# Designing a minibinder for an anti-sigma factor antagonist

The target is the anti-sigma factor antagonist from *Desulfocurvibacter africanus*.

Target sequence: MEEFRVDTIGEARVIRFAGEITMDNAQELKNRGRQVVEGQGRAVVMDLSKVTFIDSSGIGFLIVLKSRCDEAGKRFALLSPSVQVRKTLRLVQLDAIFPVAANEGDMARILSL

Starting binder: PVEEVKREIKQLEALLADMKEYLERAKRRGDPKEVAKAKEILKRVKEFLAIAEDILDELEEEEEEEEQ

A model of the two together, with the target as the first chain:
């Protein structure tokens, strides 16, 4: 079942994904994410609220997505990452480059829009 | 457990490659704050990779001893 969809909320494109992000799908997600960044909007948000597991390769997807946003002059944030995902990011200090919105109500503040 | 550690090493190597590309792109944009952050992350990923490699060496030595 396809769990990748994109919503538009104001100036932000919100990537919704459910399931696991791993080596098995990280390249496809990088490809789809690049298309979202190249599209409309001034911000990209990666919704992690239904992401149940992420490994090091899946973290690579987030890094590439952020990098592409930086090059396009777009704002980027993670939305609702689980405690497990947040701990994983902190271990390698990736929390330093990923703004985090705990919920959709925080998105405007976190994105500085 | 040996195959799980080998898989983690491969994943960490892929993450390292992605972080090196992130660093290069930040350098090309002239973004010194992002360059500094990326360098710290790279250092941490390299530390984890070294730890995983040490764990693998340990596990493979244990298997060799048990087979003897």
């Amino acid at each position: 079942m396809e769990e990748f969809r994109v919503d538009t909320i104001g100036e932000a494109r919100v990537i919704r994904f459910a399931g696991e992000i791993t080596m098995d799908n990280a390249q496809e997600l990088k490809n789809r994410g690049r298309q979202v960044v190249e599209g409309q909007g001034r911000a990209v948000v990666m919704d992690l609220s239904k992401v149940t597991f992420i490994d090091s390769s899946g973290i690579g997807f987030l890094i590439v997505l952020k990098s592409r946003c930086d090059e396009a002059g777009k704002r980027f944030a993670l939305l609702s990452p689980s405690v497990q995902v947040r701990k994983t990011l902190r271990l390698v200090q990736l929390d330093a480059i990923f703004p985090v919105a705990a919920n959709e109500g925080d998105m405007a503040r976190i994105l500085s829009l | 457990p040996v195959e799980e550690v080998k898989r983690e090493i491969k994943q960490l190597e892929a993450l390292l490659a992605d972080m090196k590309e992130y660093l290069e792109r930040a350098k090309r944009r002239g973004d010194p704050k992002e360059v500094a952050k990326a360098k710290e992350i790279l250092k941490r990923v390299k530390e984890f990779l070294a730890i995983a490699e040490d764990i693998l060496d340990e596990l493979e030595e244990e298997e060799e001893e048990e087979e003897q």

All structures and outcomes here are computed predictions, not laboratory measurements.

## The rim near target Ser56 and Lys66

Q: Binder Leu12, on helix 1, only grazes target Ser56. What does the mutation L12T do?

A: The variant is predicted to bind better and becomes the baseline, the design on which later mutations are made. Thr12 also just grazes Ser56. Elsewhere, binder Glu40 gains contact with target Gln93, while binder Arg44 loses its hydrogen bond to the target's Leu91 backbone. These contacts don't clearly explain the gain.

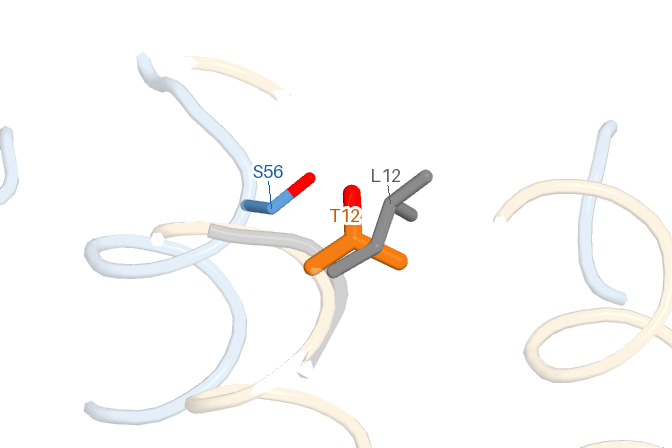
L12T beside target Ser56, with the old side chain gray, the new one orange and the target blue. Dashes in these pictures mark polar contacts in a single prediction; some don't hold up in repeat predictions, and the text doesn't count them.

Q: Binder Glu34, on helix 2, forms a salt bridge with target Lys66 but sits near the like-charged target Asp70. How does E34S fare?

A: It is predicted to bind worse. Ser34 makes no lasting contact, and binder Tyr22 loses its hold on Lys66. The bridge probably outweighs the repulsion and may help position the lysine.

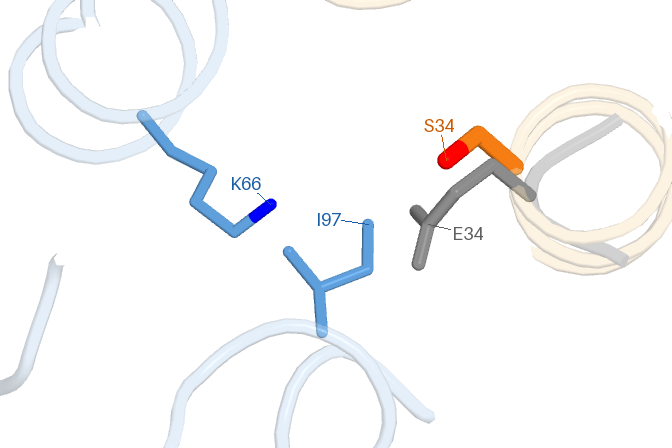
E34S with target Lys66 and Ile97.

## Along the face of helix 1

Q: Binder Asp18 pairs with target Lys30 and rests against target Gly60 and Val64. What happens with the longer acid of D18E?

A: This variant is predicted to bind worse. Glu18 keeps the salt bridge but loses the packing, and binder Gln11 and Leu15 lose packing too. The extra length may keep the helix from sitting close.

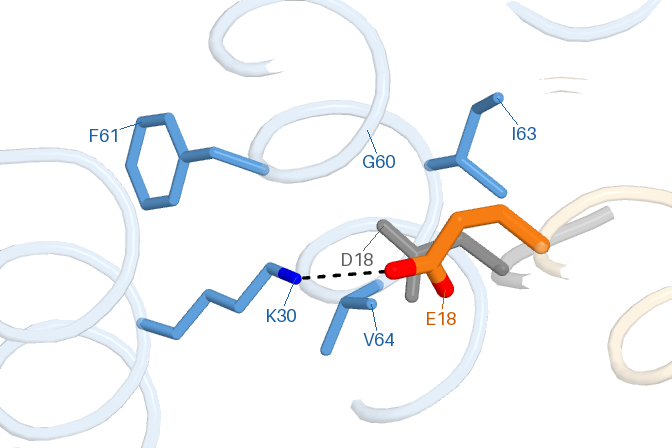
D18E with target Lys30, Gly60 and Val64.

Q: Binder Tyr22 lies against target Ile63, Lys66, Ser67 and Ile97, and hydrogen-bonds to Lys66. What if Y22F removes its hydroxyl?

A: The design is predicted to bind far worse. Phe22 retains the other contacts but loses Lys66, suggesting that the hydroxyl's bond matters greatly.

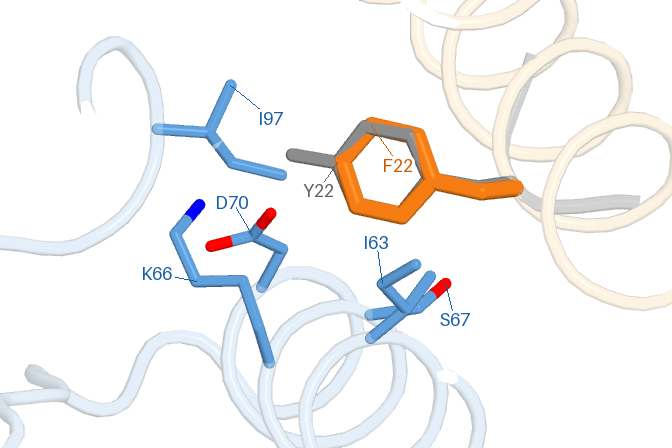
Y22F among target Ile63, Lys66, Ser67 and Ile97.

Q: Binder Leu15 nestles against target Ser56 and Ile59. What comes of L15V?

A: It is predicted to bind far worse, with no reliable bound arrangement to inspect. Valine is shorter and less favorable in helices, so it may fail to fill this spot.

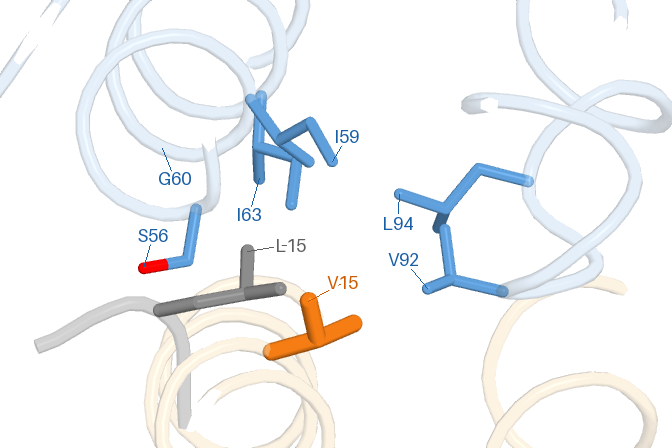
L15V with target Ser56, Ile59 and Ile63.

Q: And L15E, which swaps the same leucine against target Ser56 and Ile59 for an acid?

A: This too is predicted to bind far worse, and the binder's placement is uncertain. Burying a charge beside Ile59 is probably costly. Together, the two variants suggest that both shape and hydrophobicity matter here.

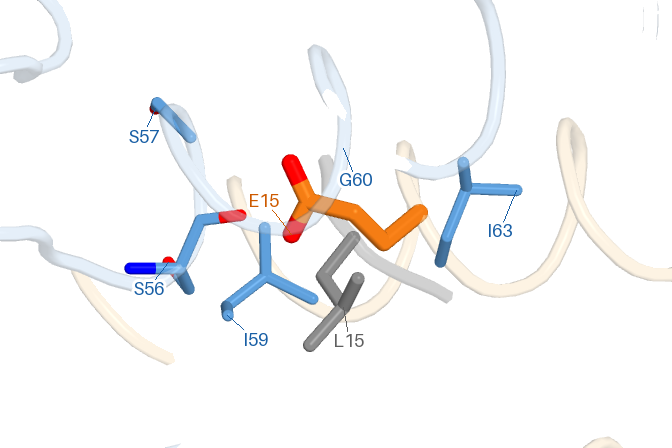
L15E with target Ser56, Ser57 and Ile59.

Q: Binder Arg29 lies along target Asp70 and Glu71, forming a salt bridge with Asp70. How does R29N do?

A: The variant is predicted to bind far worse. Asn29 has no stable contact, and binder Arg25 loses its bridge to target Glu71, though it gains a hydrogen bond to target Ser67. A short, neutral side chain seems poorly matched to this acidic patch.

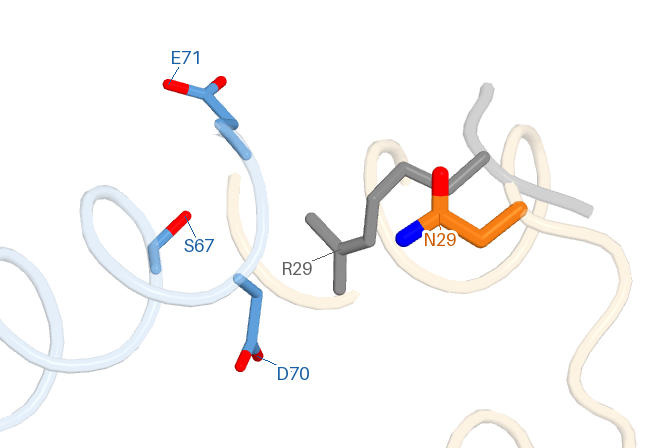
R29N near target Ser67, Asp70 and Glu71.

Q: R29K replaces that arginine at target Asp70 and Glu71 with another positive residue. What follows?

A: Again the design is predicted to bind far worse. Lys29 only hydrogen-bonds to the Asp70 backbone. Charge alone seems insufficient, and arginine's reach and broad, flat tip probably provide the fit.

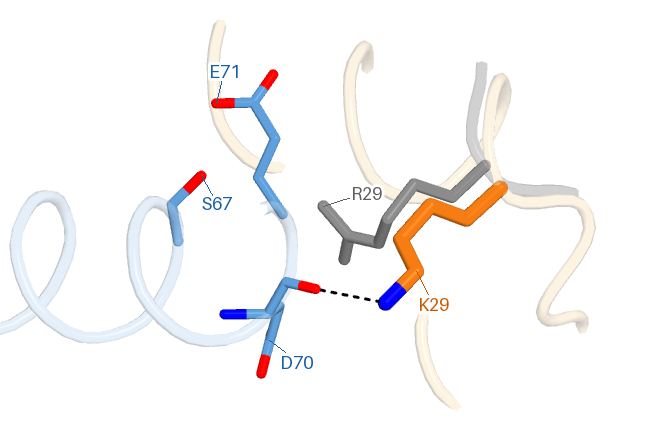
R29K near target Ser67, Asp70 and Glu71.

Q: Binder Tyr22 spans target Ile63, Lys66, Ser67 and Ile97. What does trimming it with Y22A do?

A: The variant is predicted to bind far worse and has no dependable docked position. Removing the ring probably leaves a gap over the target's isoleucines, besides sacrificing the hydrogen bond.

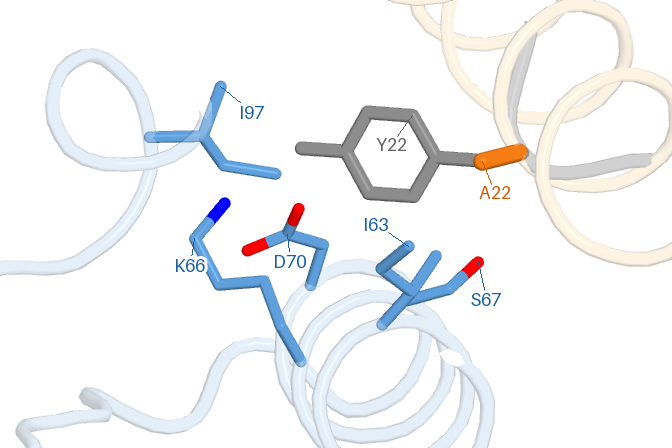
Y22A laid onto the baseline's pose, with target Ile63, Lys66, Ser67 and Ile97.

Q: Binder Arg28 has no persistent contact with the target. What about R28K?

A: It is predicted to bind about equally well, so the baseline keeps arginine. Lys28 also stays off the target, which likely explains why this swap matters less than it does next door.

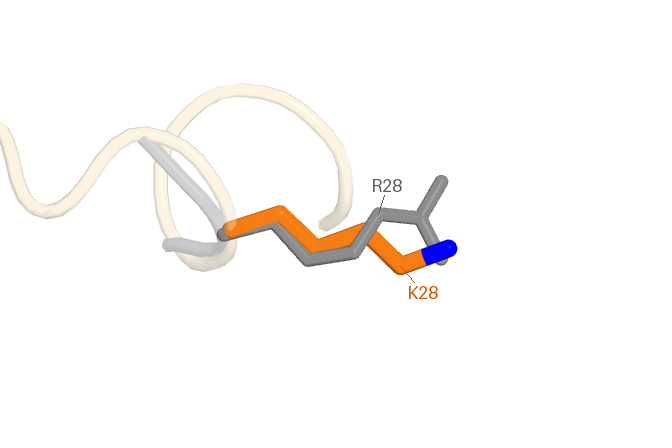
R28K, with no target residue near enough to draw.

## The patch around target Asp55 and Ser56

Q: Binder Gln11 touches target Met23 and Asp55, hydrogen-bonding to the latter. What does Q11S change?

A: The variant is predicted to bind better, making L12T+Q11S the baseline. Ser11 hydrogen-bonds to target Asp55 and Ser57 and to the backbone of target Ser56 and Ser57. Binder Thr12 now bonds to Ser56 as well. The small hydroxyl side chain probably fits closely where the target's loop turns into a helix.

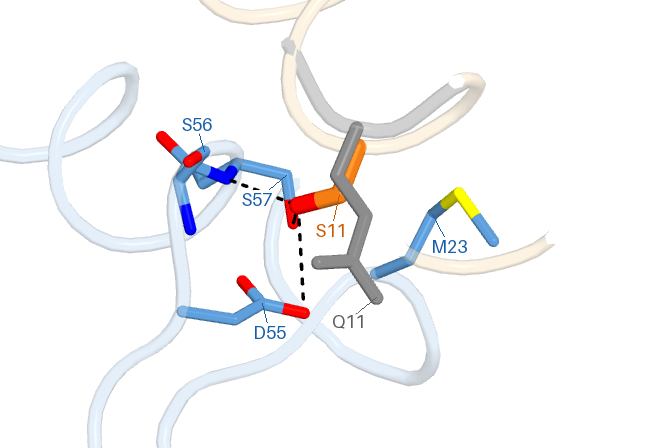
Q11S with target Met23, Asp55, Ser56 and Ser57.

Q: Binder Thr12 hydrogen-bonds to target Ser56. How does T12P fare?

A: It is predicted to bind far worse, and no trustworthy complex emerges. Proline lacks both the hydroxyl and a backbone NH, so it likely distorts helix 1 beside the polar network.

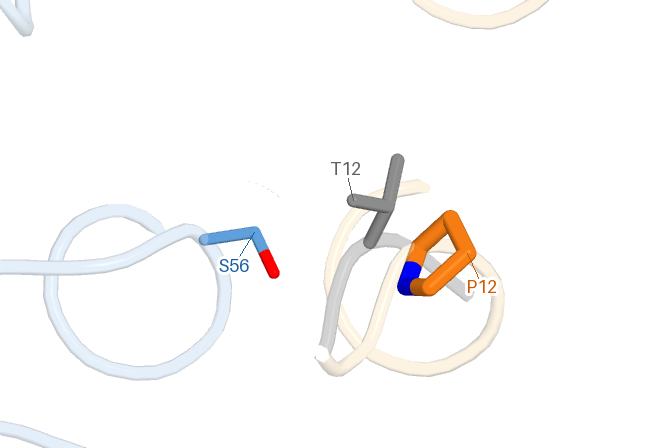
T12P beside target Ser56.

## The hydrophobic surface around target Ile63 and Ile97

Q: Binder Tyr22 covers target Ile63, Ser67 and Ile97 and bonds to target Lys66. What happens with the larger ring of Y22W?

A: The design is predicted to bind far worse. Trp22 keeps only the isoleucines, and binder Lys37 lets go of target Ala96. Bulk may disturb the neighbors, but every replacement tried here also lacks tyrosine's hydroxyl, a plausible common cause.

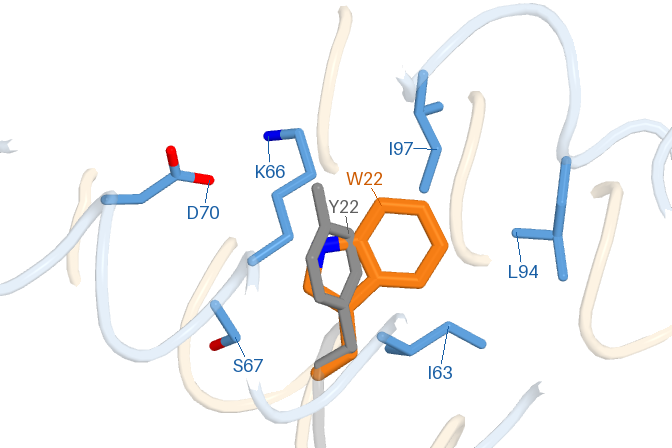
Y22W among target Ile63, Lys66, Ser67 and Ile97.

Q: Binder Lys37, on helix 2, leans on target Ala96 and Ile97 and hydrogen-bonds to the Ala96 backbone. What does K37L do?

A: This variant is predicted to bind worse. Leu37 preserves the packing but cannot make the bond, and binder Glu40 leaves target Gln93. Lysine seems useful for its polar tip as well as its greasy stem.

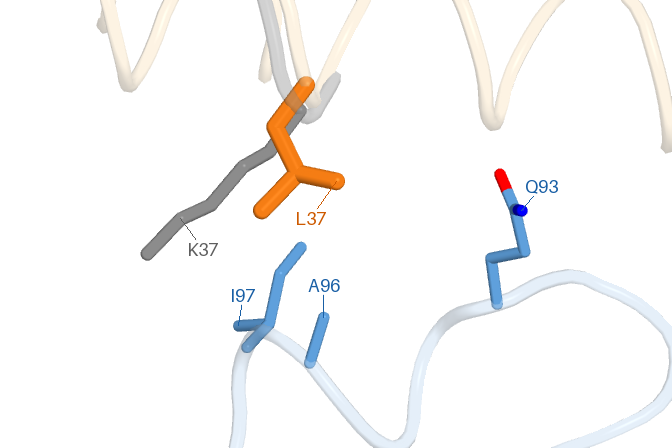
K37L with target Gln93, Ala96 and Ile97.

Q: Binder Met19 contacts target Ile63. What is the effect of M19F?

A: It is predicted to bind worse. Phe19 additionally reaches target Leu94 and Ile97, but binder Lys37 and Glu40 lose their packing. The rigid ring may nudge helix 2 away, costing more than it adds.

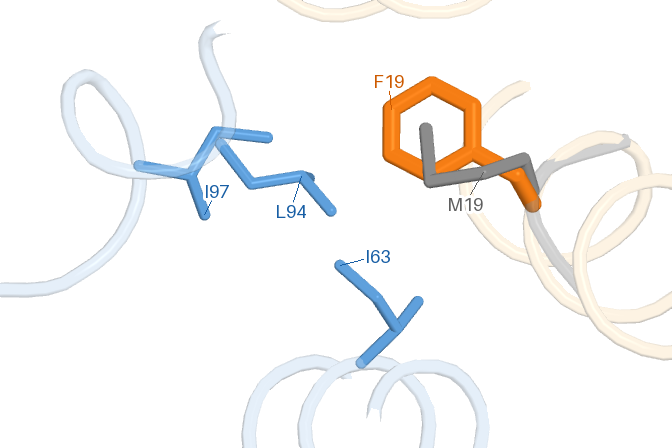
M19F with target Ile63, Leu94 and Ile97.

## Polar contacts at target Lys30 and Asp55

Q: Binder Asp18 bridges to target Lys30 while touching target Gly60 and Val64. What if D18Q makes it neutral?

A: The variant is predicted to bind far worse. Gln18 keeps the packing but loses the bridge, and binder Ser11 loses its bonds to the target backbone. Taken with D18E, this suggests that aspartate succeeds by supplying charge and close fit together.

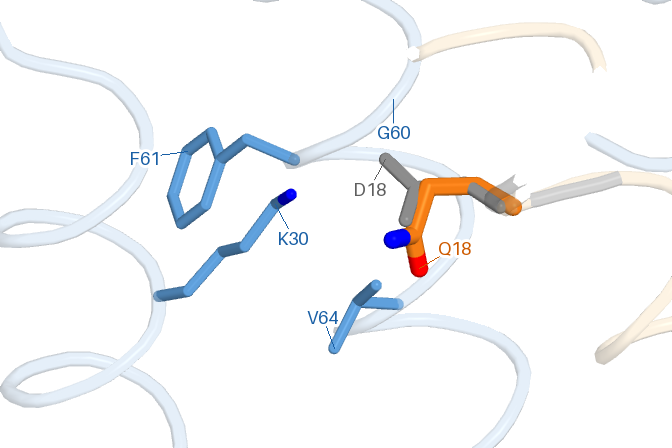
D18Q with target Lys30, Gly60 and Val64.

Q: Binder Ser11 hydrogen-bonds with target Asp55, Ser56 and Ser57. How does S11H do?

A: It is predicted to bind far worse. His11 touches target Met23 and bonds to Asp55, much as glutamine did, but the bonds to Ser56 and Ser57 vanish, including that of binder Thr12. The ring is probably too large for serine's niche.

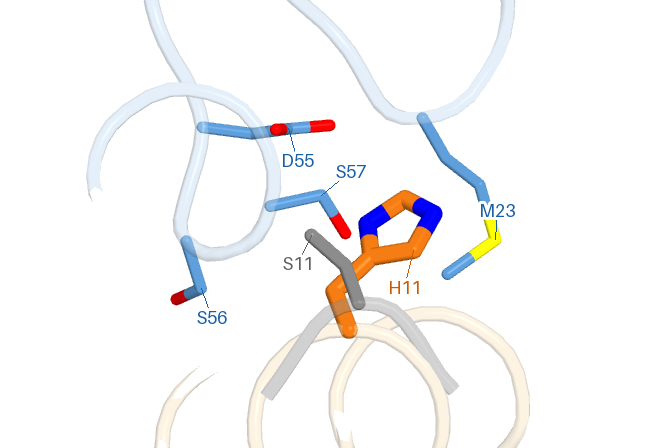
S11H with target Met23, Asp55, Ser56 and Ser57.

## The whole interface

The best design is L12T+Q11S. It is predicted to bind far better than the starting binder, with a confidently modelled interface.

Final binder: PVEEVKREIKSTEALLADMKEYLERAKRRGDPKEVAKAKEILKRVKEFLAIAEDILDELEEEEEEEEQ

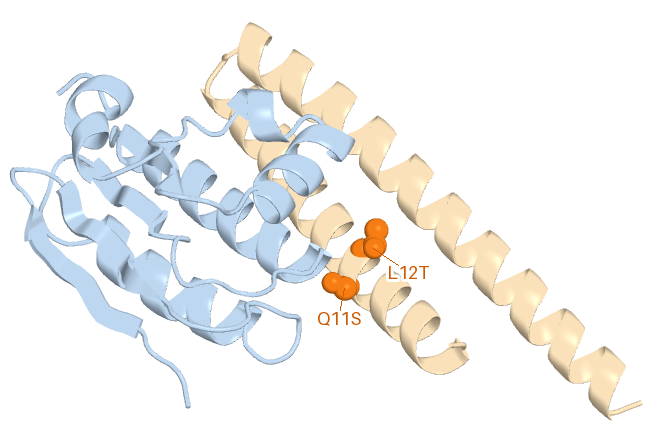
The final complex, with the target pale blue, the binder pale orange and the mutated side chains as orange spheres.

The predictions favor a binder whose first helix makes closely fitted polar contacts on either side of a hydrophobic center. At one end, they favor small hydroxyl residues, Ser11 and Thr12, against target residues Asp55 to Ser57. At the other, they favor Arg29, which joins binder Arg25 in facing target Asp70 and Glu71.

In between, the preferred binder residues are hydrophobic Leu15 against target Ile59, short, acidic Asp18 opposite target Lys30, and flexible Met19 on target Ile63. Binder Tyr22 appears to need both its ring and its hydroxyl. On helix 2, binder Lys37 reaches the target backbone, while the untested Ile41 and Val45 cover hydrophobic surface. Binder Glu34 is favored over serine, although its salt bridge is not among the final modelled contacts.

The predictions argue against proline at binder position 12, extra bulk at 11, 19 or 22, a shorter or acidic residue at 15, and removing the charges at 18, 29, 34 or 37. Even conservative swaps are predicted to weaken binding when they alter a contact's reach or remove its hydrogen bond.